Substitutions in a nanobody against 7-carboxy-7-deazaguanine synthase

The target was 7-carboxy-7-deazaguanine synthase from Methanonatronarchaeum, or possibly one domain of it.

Target sequence: MKVRVNNIFESIQGEGRYIGTPSLFIRTSGCNLTCSWCDTNIKIKKELTVEELTQVIKDSTKNTVVWTGGEPTLQNKPISEVIDKIDRNNHLETNATNIENSFLEKFDYIAFSPKEKVDAEKIHGSKLDTEYDVKVVTDLNEVGTNLIEYASILMPLTTGNQERDMKCKKRVWKYCIEKDIQYSPRAHIDVWRDREEKELKKH

The binder was a nanobody of 116 residues, which began as: EVQLVESGGGQVETGGSLRLSCQASGSISSFFRMAWFRQRPGKEREFVATILNRGNRQTYGSSVKGRFTISRDNAKSTVYLQMNSLKPEDTAVYYCYAAKRGSKSWGQGTQVTVSS

Predicted structure:
Amino acid sequence: MKVRVNNIFESIQGEGRYIGTPSLFIRTSGCNLTCSWCDTNIKIKKELTVEELTQVIKDSTKNTVVWTGGEPTLQNKPISEVIDKIDRNNHLETNATNIENSFLEKFDYIAFSPKEKVDAEKIHGSKLDTEYDVKVVTDLNEVGTNLIEYASILMPLTTGNQERDMKCKKRVWKYCIEKDIQYSPRAHIDVWRDREEKELKKH
Amino acid sequence: EVQLVESGGGQVETGGSLRLSCQASGSISSFFRMAWFRQRPGKEREFVATILNRGNRQTYGSSVKGRFTISRDNAKSTVYLQMNSLKPEDTAVYYCYAAKRGSKSWGQGTQVTVSS
Repeated sequence: MKVRVNNIFESIQGEGRYIGTPSLFIRTSGCNLTCSWCDTNIKIKKELTVEELTQVIKDSTKNTVVWTGGEPTLQNKPISEVIDKIDRNNHLETNATNIENSFLEKFDYIAFSPKEKVDAEKIHGSKLDTEYDVKVVTDLNEVGTNLIEYASILMPLTTGNQERDMKCKKRVWKYCIEKDIQYSPRAHIDVWRDREEKELKKH
Repeated sequence: EVQLVESGGGQVETGGSLRLSCQASGSISSFFRMAWFRQRPGKEREFVATILNRGNRQTYGSSVKGRFTISRDNAKSTVYLQMNSLKPEDTAVYYCYAAKRGSKSWGQGTQVTVSS
């Protein structure tokens, strides 16, 4: 049984509850959302057996393994087998389109990033015993606004325009204070703004 | 093992209010999530309201938003559901739910009946 992988790298968790945590990132290949502008999520760069990926994880000194990608829930079976063979703190990052409790409950923490209200409501309607957050990227104007009511963490939209992005950060910051909701920066963007994080840690 | 007991259900007219309570047998601070679900006649159990322990974040199902409020009192180990502007379609058995890592707890339910 094999796991399709785009990249494996060590870095710092840049978003959410565990911001600042040194982690091993496993970026899985393939996504079930239509993302025509994002070739990285579709392309397979490696196919690793369960045994090979288990050994890659065991060779890392990082206690936290972040399963991200693409969409990791497209590969529940082989990822489940890997998790069963390792003794690590496993975090999942997922678009929440596939809620299967038997798989999700294998993780120690889940960061959900739903794109639709129906998926966001299903998260809170799930009967999970795994701790989770619902992360929503927003500009408080057009992006993510229909998802804010389900969010446990808000993050400012990043457009690449420094002036617009700074104004958005300030608006979201003030909104989080007003509504008593957790704010998260996107710390990897602040550090590596003109290059992709993955260029720094080839595995 | 934590036991959950709901109370405060009953019969009320359309437009009325009820406050449900969920008493836990132990501390609720160890749960990352407390929630209310309901089962309407002939329907599957559905989400009503959630409170996440970290950040004290409350979230509501679309059919109850603006009318219902979830809250908690950690000192009394109790979770509440304040239900206002009740409608006949709110008639259901309401269940308290609590989750922590590796553990799920449900109450036995309390009946709410909203008459027209």

The site centred on target H124 to Y132, running from a helix through a loop into a strand, with I148 to S152 alongside. Numbering is sequential along each chain and follows no antibody scheme. All structures and outcomes were computed, and none was confirmed by experiment. Each mutant was made from, and compared with, the best design so far, called the parent sequence.

Mutant 1. We begin in CDR1 with F32W. Binder F32 lay against target D129, T130, E131 and Y132. The prediction was a large regression from the parent sequence. The model found no reliable placement for the binder, perhaps because the bigger indole ring did not fit against this stretch.

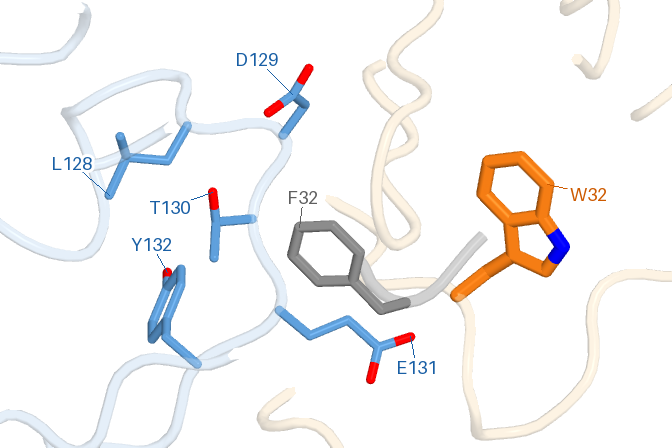
F32W near target L128 to Y132, with the old side chain gray, the new one orange and target residues blue. These views use one predicted model apiece and draw its polar contacts as dashes; some don't hold up in repeat predictions, and the text doesn't count them.

Mutant 2. F32E+R54S changed that phenylalanine along with CDR2's R54, which hydrogen-bonded to target Q182 and sat against the like-charged R17. Following these substitutions, predicted binding was far weaker. No dependable pose emerged. Glutamate may have been repelled by target D129 and E131, but either change could have been responsible.

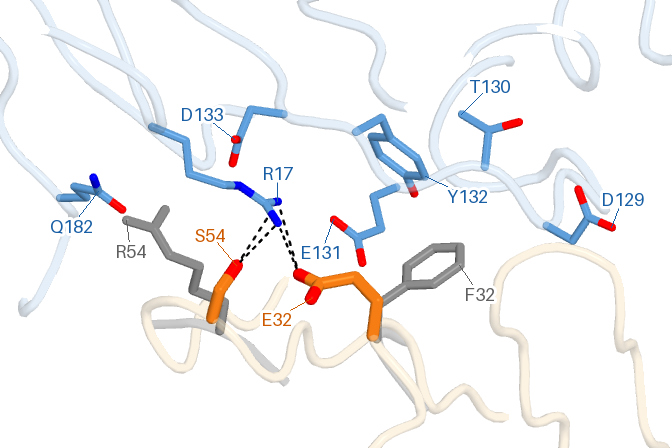
F32E+R54S near target R17, D129 to D133 and Q182.

Mutant 3. Next came L52R+R101K. Binder L52, in CDR2, rested on target Y132, while R101, in CDR3, formed a salt bridge with target D108. This variant was predicted to bind much less strongly. It could not be placed with confidence. Putting a charge into a hydrophobic contact was a plausible cost, though not one tested alone.

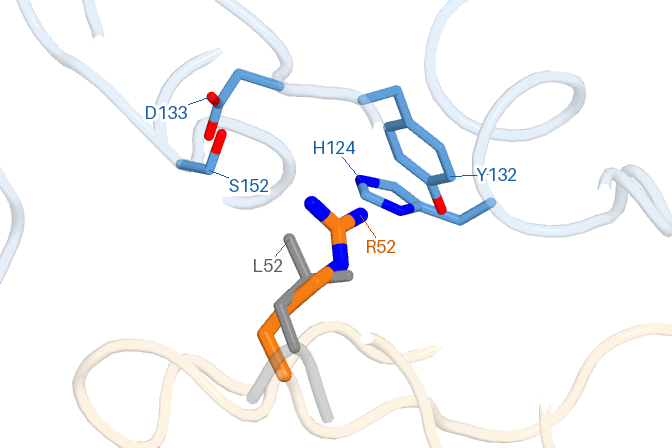
L52R, overlaid on the parent pose, near target H124, Y132, D133 and S152.

Mutant 4. R101N+S103N replaced the arginine paired with target D108 and a CDR3 serine that grazed target D129. Against the parent sequence, the pair was predicted to make a far poorer binder. Its position was uncertain. Neutral asparagine cannot form a salt bridge, which may have mattered, although the two effects could not be separated.

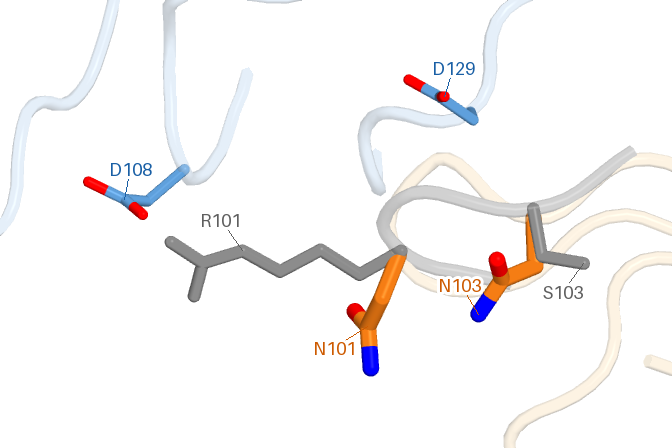
R101N+S103N, overlaid on the parent pose, near target D108 and D129.

Mutant 5. R33D reversed a charge in CDR1. Binder R33 hydrogen-bonded to the backbone of target H124 and S126 and to Y132, and leaned on both rings. The computed result was a steep regression. No convincing complex formed, presumably because short, acidic aspartate could neither reach as far nor donate those bonds.

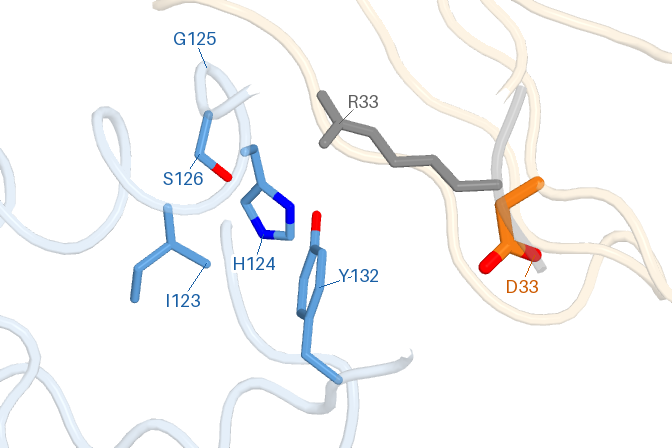
R33D, overlaid on the parent pose, near target I123 to S126 and Y132.

Mutant 6. In M34L+K104R, CDR1's M34 had no lasting target contact. CDR3's K104 formed a salt bridge with target E105, bonded to the K127 backbone and touched D129. After these changes, modelled binding was much weaker. The pose was unresolved. Although both were conservative, arginine's broader tip may have fitted badly, or leucine may have disturbed the nanobody's interior.

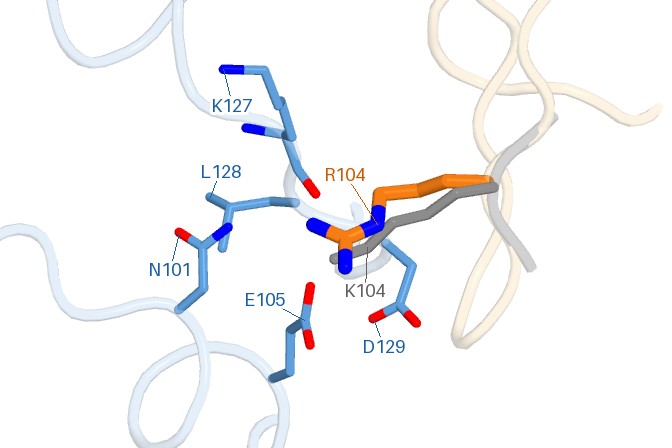
K104R, overlaid on the parent pose, near target E105 and K127 to D129.

Mutant 7. F32W+G102Y enlarged the ring lying along target D129 to Y132, plus a CDR3 glycine that only brushed D129. The variant was expected to bind far less strongly. It lacked a trustworthy pose, as F32W alone had, so little could be learned about the tyrosine.

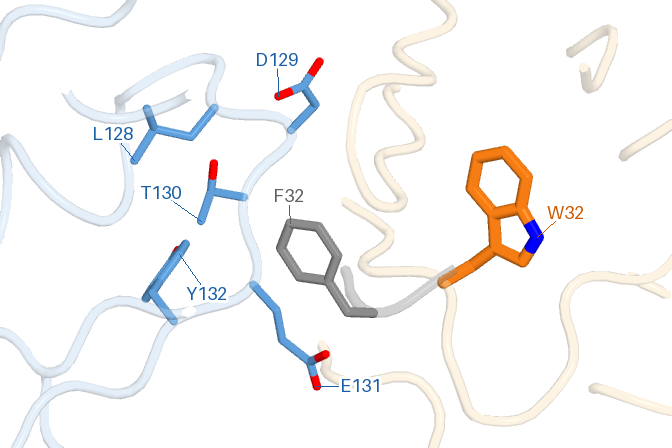
F32W, overlaid on the parent pose, near target L128 to Y132.

Mutant 8. S29L+R101K changed a CDR1 serine with no steady target contact and the arginine that lay against and paired with target D108. The prediction made this a better binder, and it became the parent sequence. K101 kept the salt bridge, while L29 made no consistent contact. The contacts did not explain the gain, and neither substitution could be credited alone.

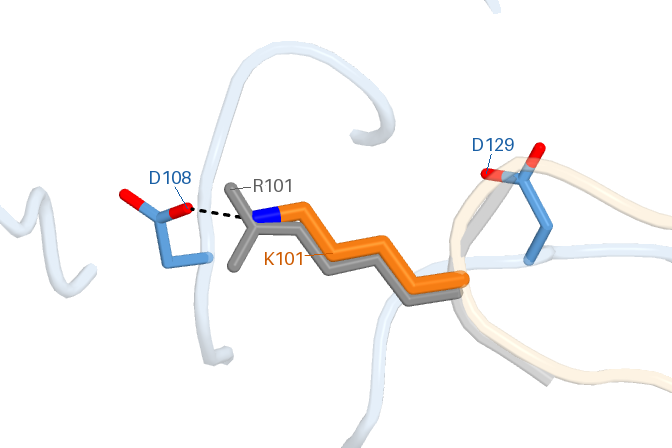
R101K near target D108 and D129.

Mutant 9. R33G removed the side chain that bonded to target Y132 and the backbone of H124 and S126. The model indicated a large regression from the parent sequence. The binder had no secure placement. Since glycine, like aspartate, was poorly tolerated, the likely common cause was the loss of arginine's reach and hydrogen bonds.

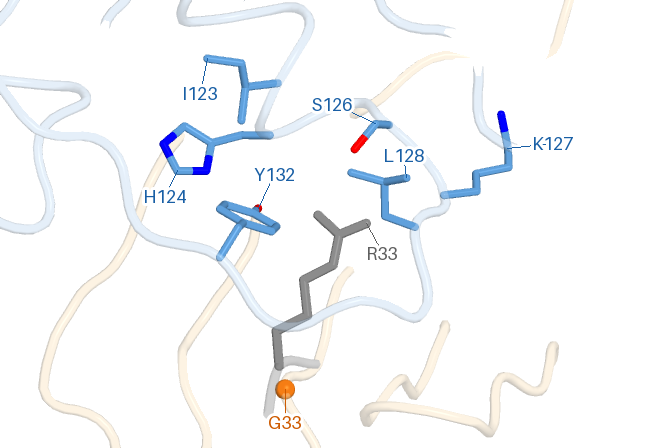
R33G, overlaid on the parent pose, near target H124, S126 and Y132.

Mutant 10. R54N neutralized the binder arginine that sat against target R17, another positive charge. Following this substitution, predicted binding was far weaker. N54 still touched R17, but binder R33 lost its bond to target Y132. Arginine apparently supplied something that outweighed the repulsion, perhaps reach toward target D133 and Q182.

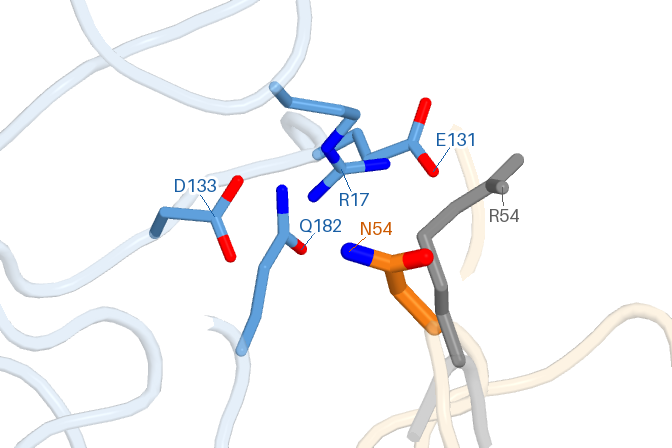
R54N near target R17, E131, D133 and Q182.

Mutant 11. G55L added a side chain in CDR2, where glycine had no regular target contact. The variant was predicted to bind more strongly, and it became the parent sequence. L55 settled against target Q182, while binder R33 gained contact with H124 and lost its bond to Y132. Leucine likely helped by covering previously unused surface.

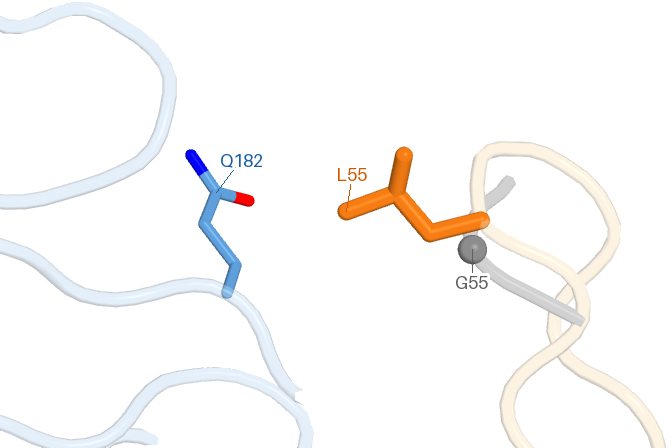
G55L near target Q182.

Mutant 12. L52M+G102W replaced the leucine resting on target Y132 and the glycine whose backbone now bonded to target D129. Against the parent sequence, this was predicted to be a much poorer binder. No credible pose was found. Tryptophan may have crowded the CDR3 loop, but methionine could also have contributed.

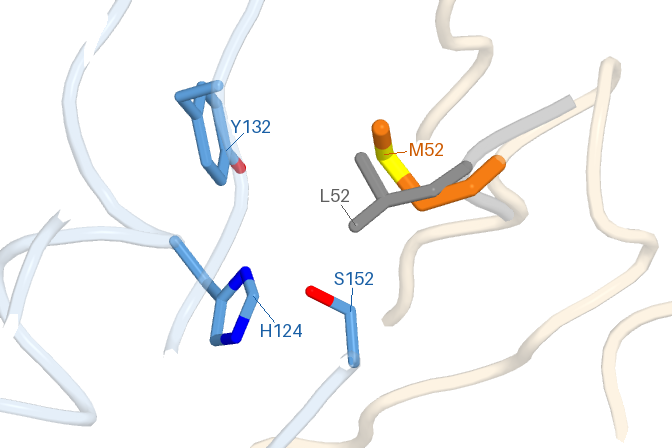
L52M, overlaid on the parent pose, near target H124, Y132 and S152.

Mutant 13. F32M+K101Y altered the ring along target D129 to Y132 and the lysine now bonded to the target F107 backbone. The computed outcome was a large regression. M32 kept the same neighbours, but Y101 only skimmed F107, D108 and D129. Binder S103 gained a backbone bond to D129, and R33 stopped leaning on H124. Losing lysine's bond and charge may have hurt, though that was not isolated.

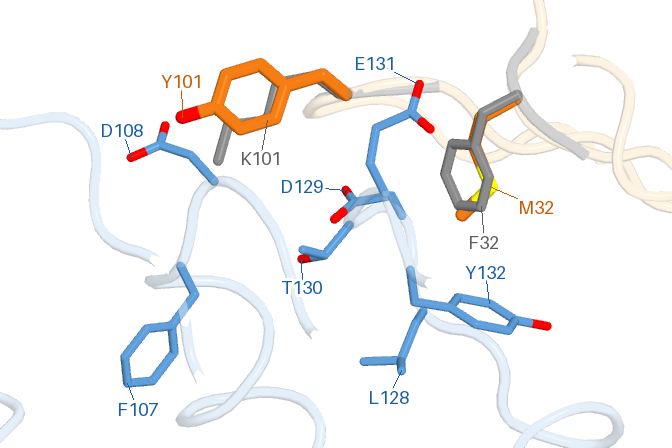
F32M+K101Y near target F107, D108 and L128 to Y132.

Mutant 14. R57Y+Y97I changed two residues that bonded to target backbone. CDR2's R57 reached I148 and A151 and lay on S152 and I181, while CDR3's Y97 reached K127 and L128 and lay on K127. Predicted binding fell sharply. The binder's placement was unreliable. Isoleucine lacks tyrosine's hydroxyl, and tyrosine lacks arginine's flexible reach, so either could have been costly.

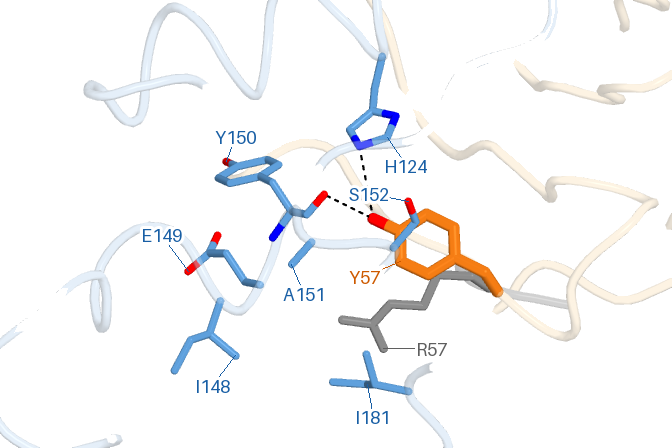
R57Y near target I148 to S152 and I181.

Mutant 15. F32N put a small polar residue where phenylalanine covered target D129 to Y132. The variant was expected to bind about as strongly, and the parent sequence was retained. N32 bonded to the D129 backbone and touched E131. Binder A99 met D129, and R33 traded its H124 packing and S126 bond for a bond to the L128 backbone. The new contacts seemingly offset the lost ring.

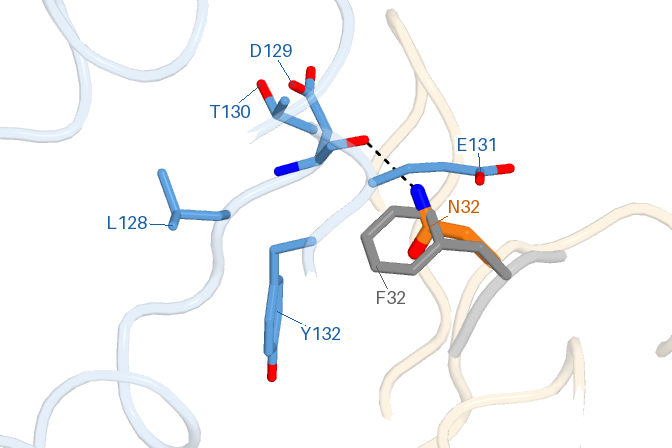
F32N near target L128 to Y132.

Mutant 16. F32W returned in the current parent sequence, where F32 still lay along target D129 to Y132. It was predicted to leave a poorer binder, though less drastically than before. W32 held no steady contact, and binder R57 came off target S152. With asparagine tolerated, excess bulk seemed the likely problem.

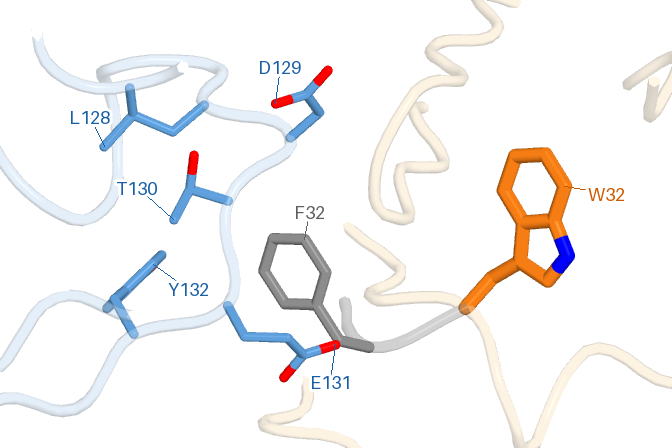
F32W near target L128 to Y132.

Mutant 17. R57K exchanged the arginine that bonded to the backbone of target I148 and A151 and rested on S152 and I181. The prediction showed essentially no change, and the parent sequence stayed. K57 only grazed those residues and E149. Arginine's bonds here therefore appeared dispensable, at least with another long, positive side chain in place.

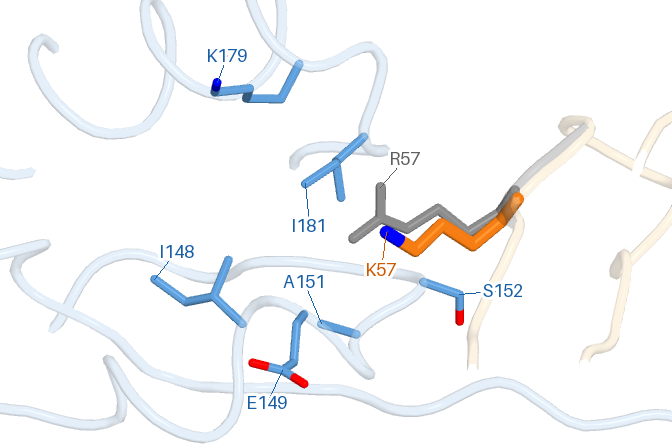
R57K near target I148, E149, A151, S152 and I181.

Mutant 18. In R33I+R54D, binder R33 had bonded to the backbone of target H124 and S126. R54, still beside target R17, had bonded to Q182 and now paired with D133. Following these substitutions, modelled binding was far weaker. No firm pose remained. Isoleucine cannot donate side-chain hydrogen bonds and aspartate could repel D133, so both may have contributed.

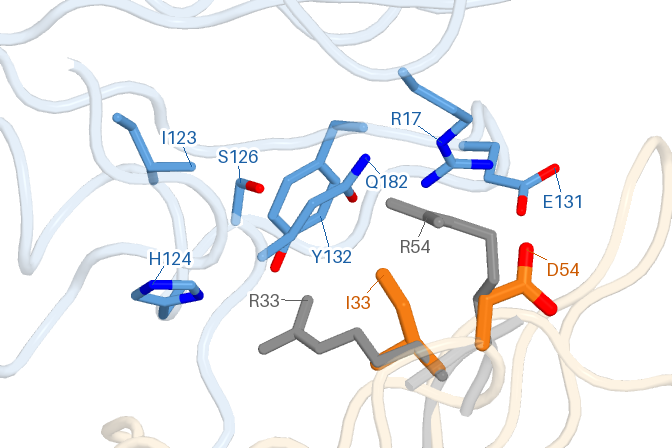
R33I+R54D, overlaid on the parent pose, near target R17, H124, S126 and Q182.

The best design overall was mutant 11, carrying S29L+G55L+R101K. It was predicted to bind far better than the starting design, with a confidently modelled interface.

Final sequence: EVQLVESGGGQVETGGSLRLSCQASGSILSFFRMAWFRQRPGKEREFVATILNRLNRQTYGSSVKGRFTISRDNAKSTVYLQMNSLKPEDTAVYYCYAAKKGSKSWGQGTQVTVSS

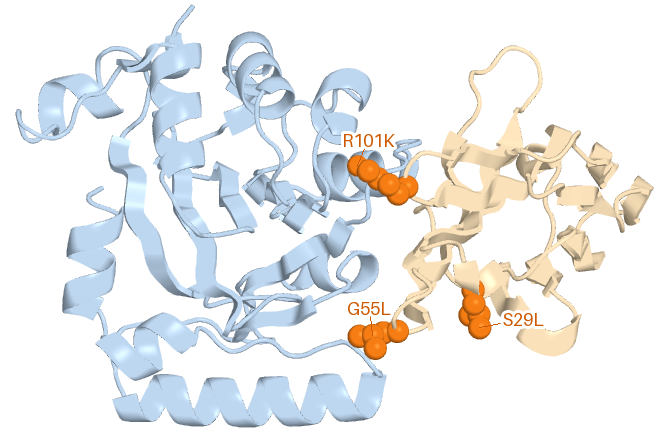
The final complex, with the target pale blue, the binder pale orange and side chains that differ from the start as orange spheres.

So what did this target want? The predictions favored long hydrogen-bond donors reaching its exposed backbone, above all binder R33 at target H124 and S126. They favored arginine at binder 54, near target D133 and Q182 despite R17, and leucine at 55 against Q182. Phenylalanine or asparagine served at 32, and arginine or lysine at 57.

The favored design also kept L52 on target Y132, Y97 and K104 on the K127 loop, G102 beside D129, and K101 near F107 and D108, with L29 away from the interface. These were changed only in pairs, so their individual roles remained uncertain. Framework F37, F47 and W106 covered target H124, G125 and K127 but were never varied.

The predictions argued against tryptophan at 32 and against shortening either R33 or R54. On weaker, paired evidence, they also disfavored bulky rings at 102 and uncharged residues at 101.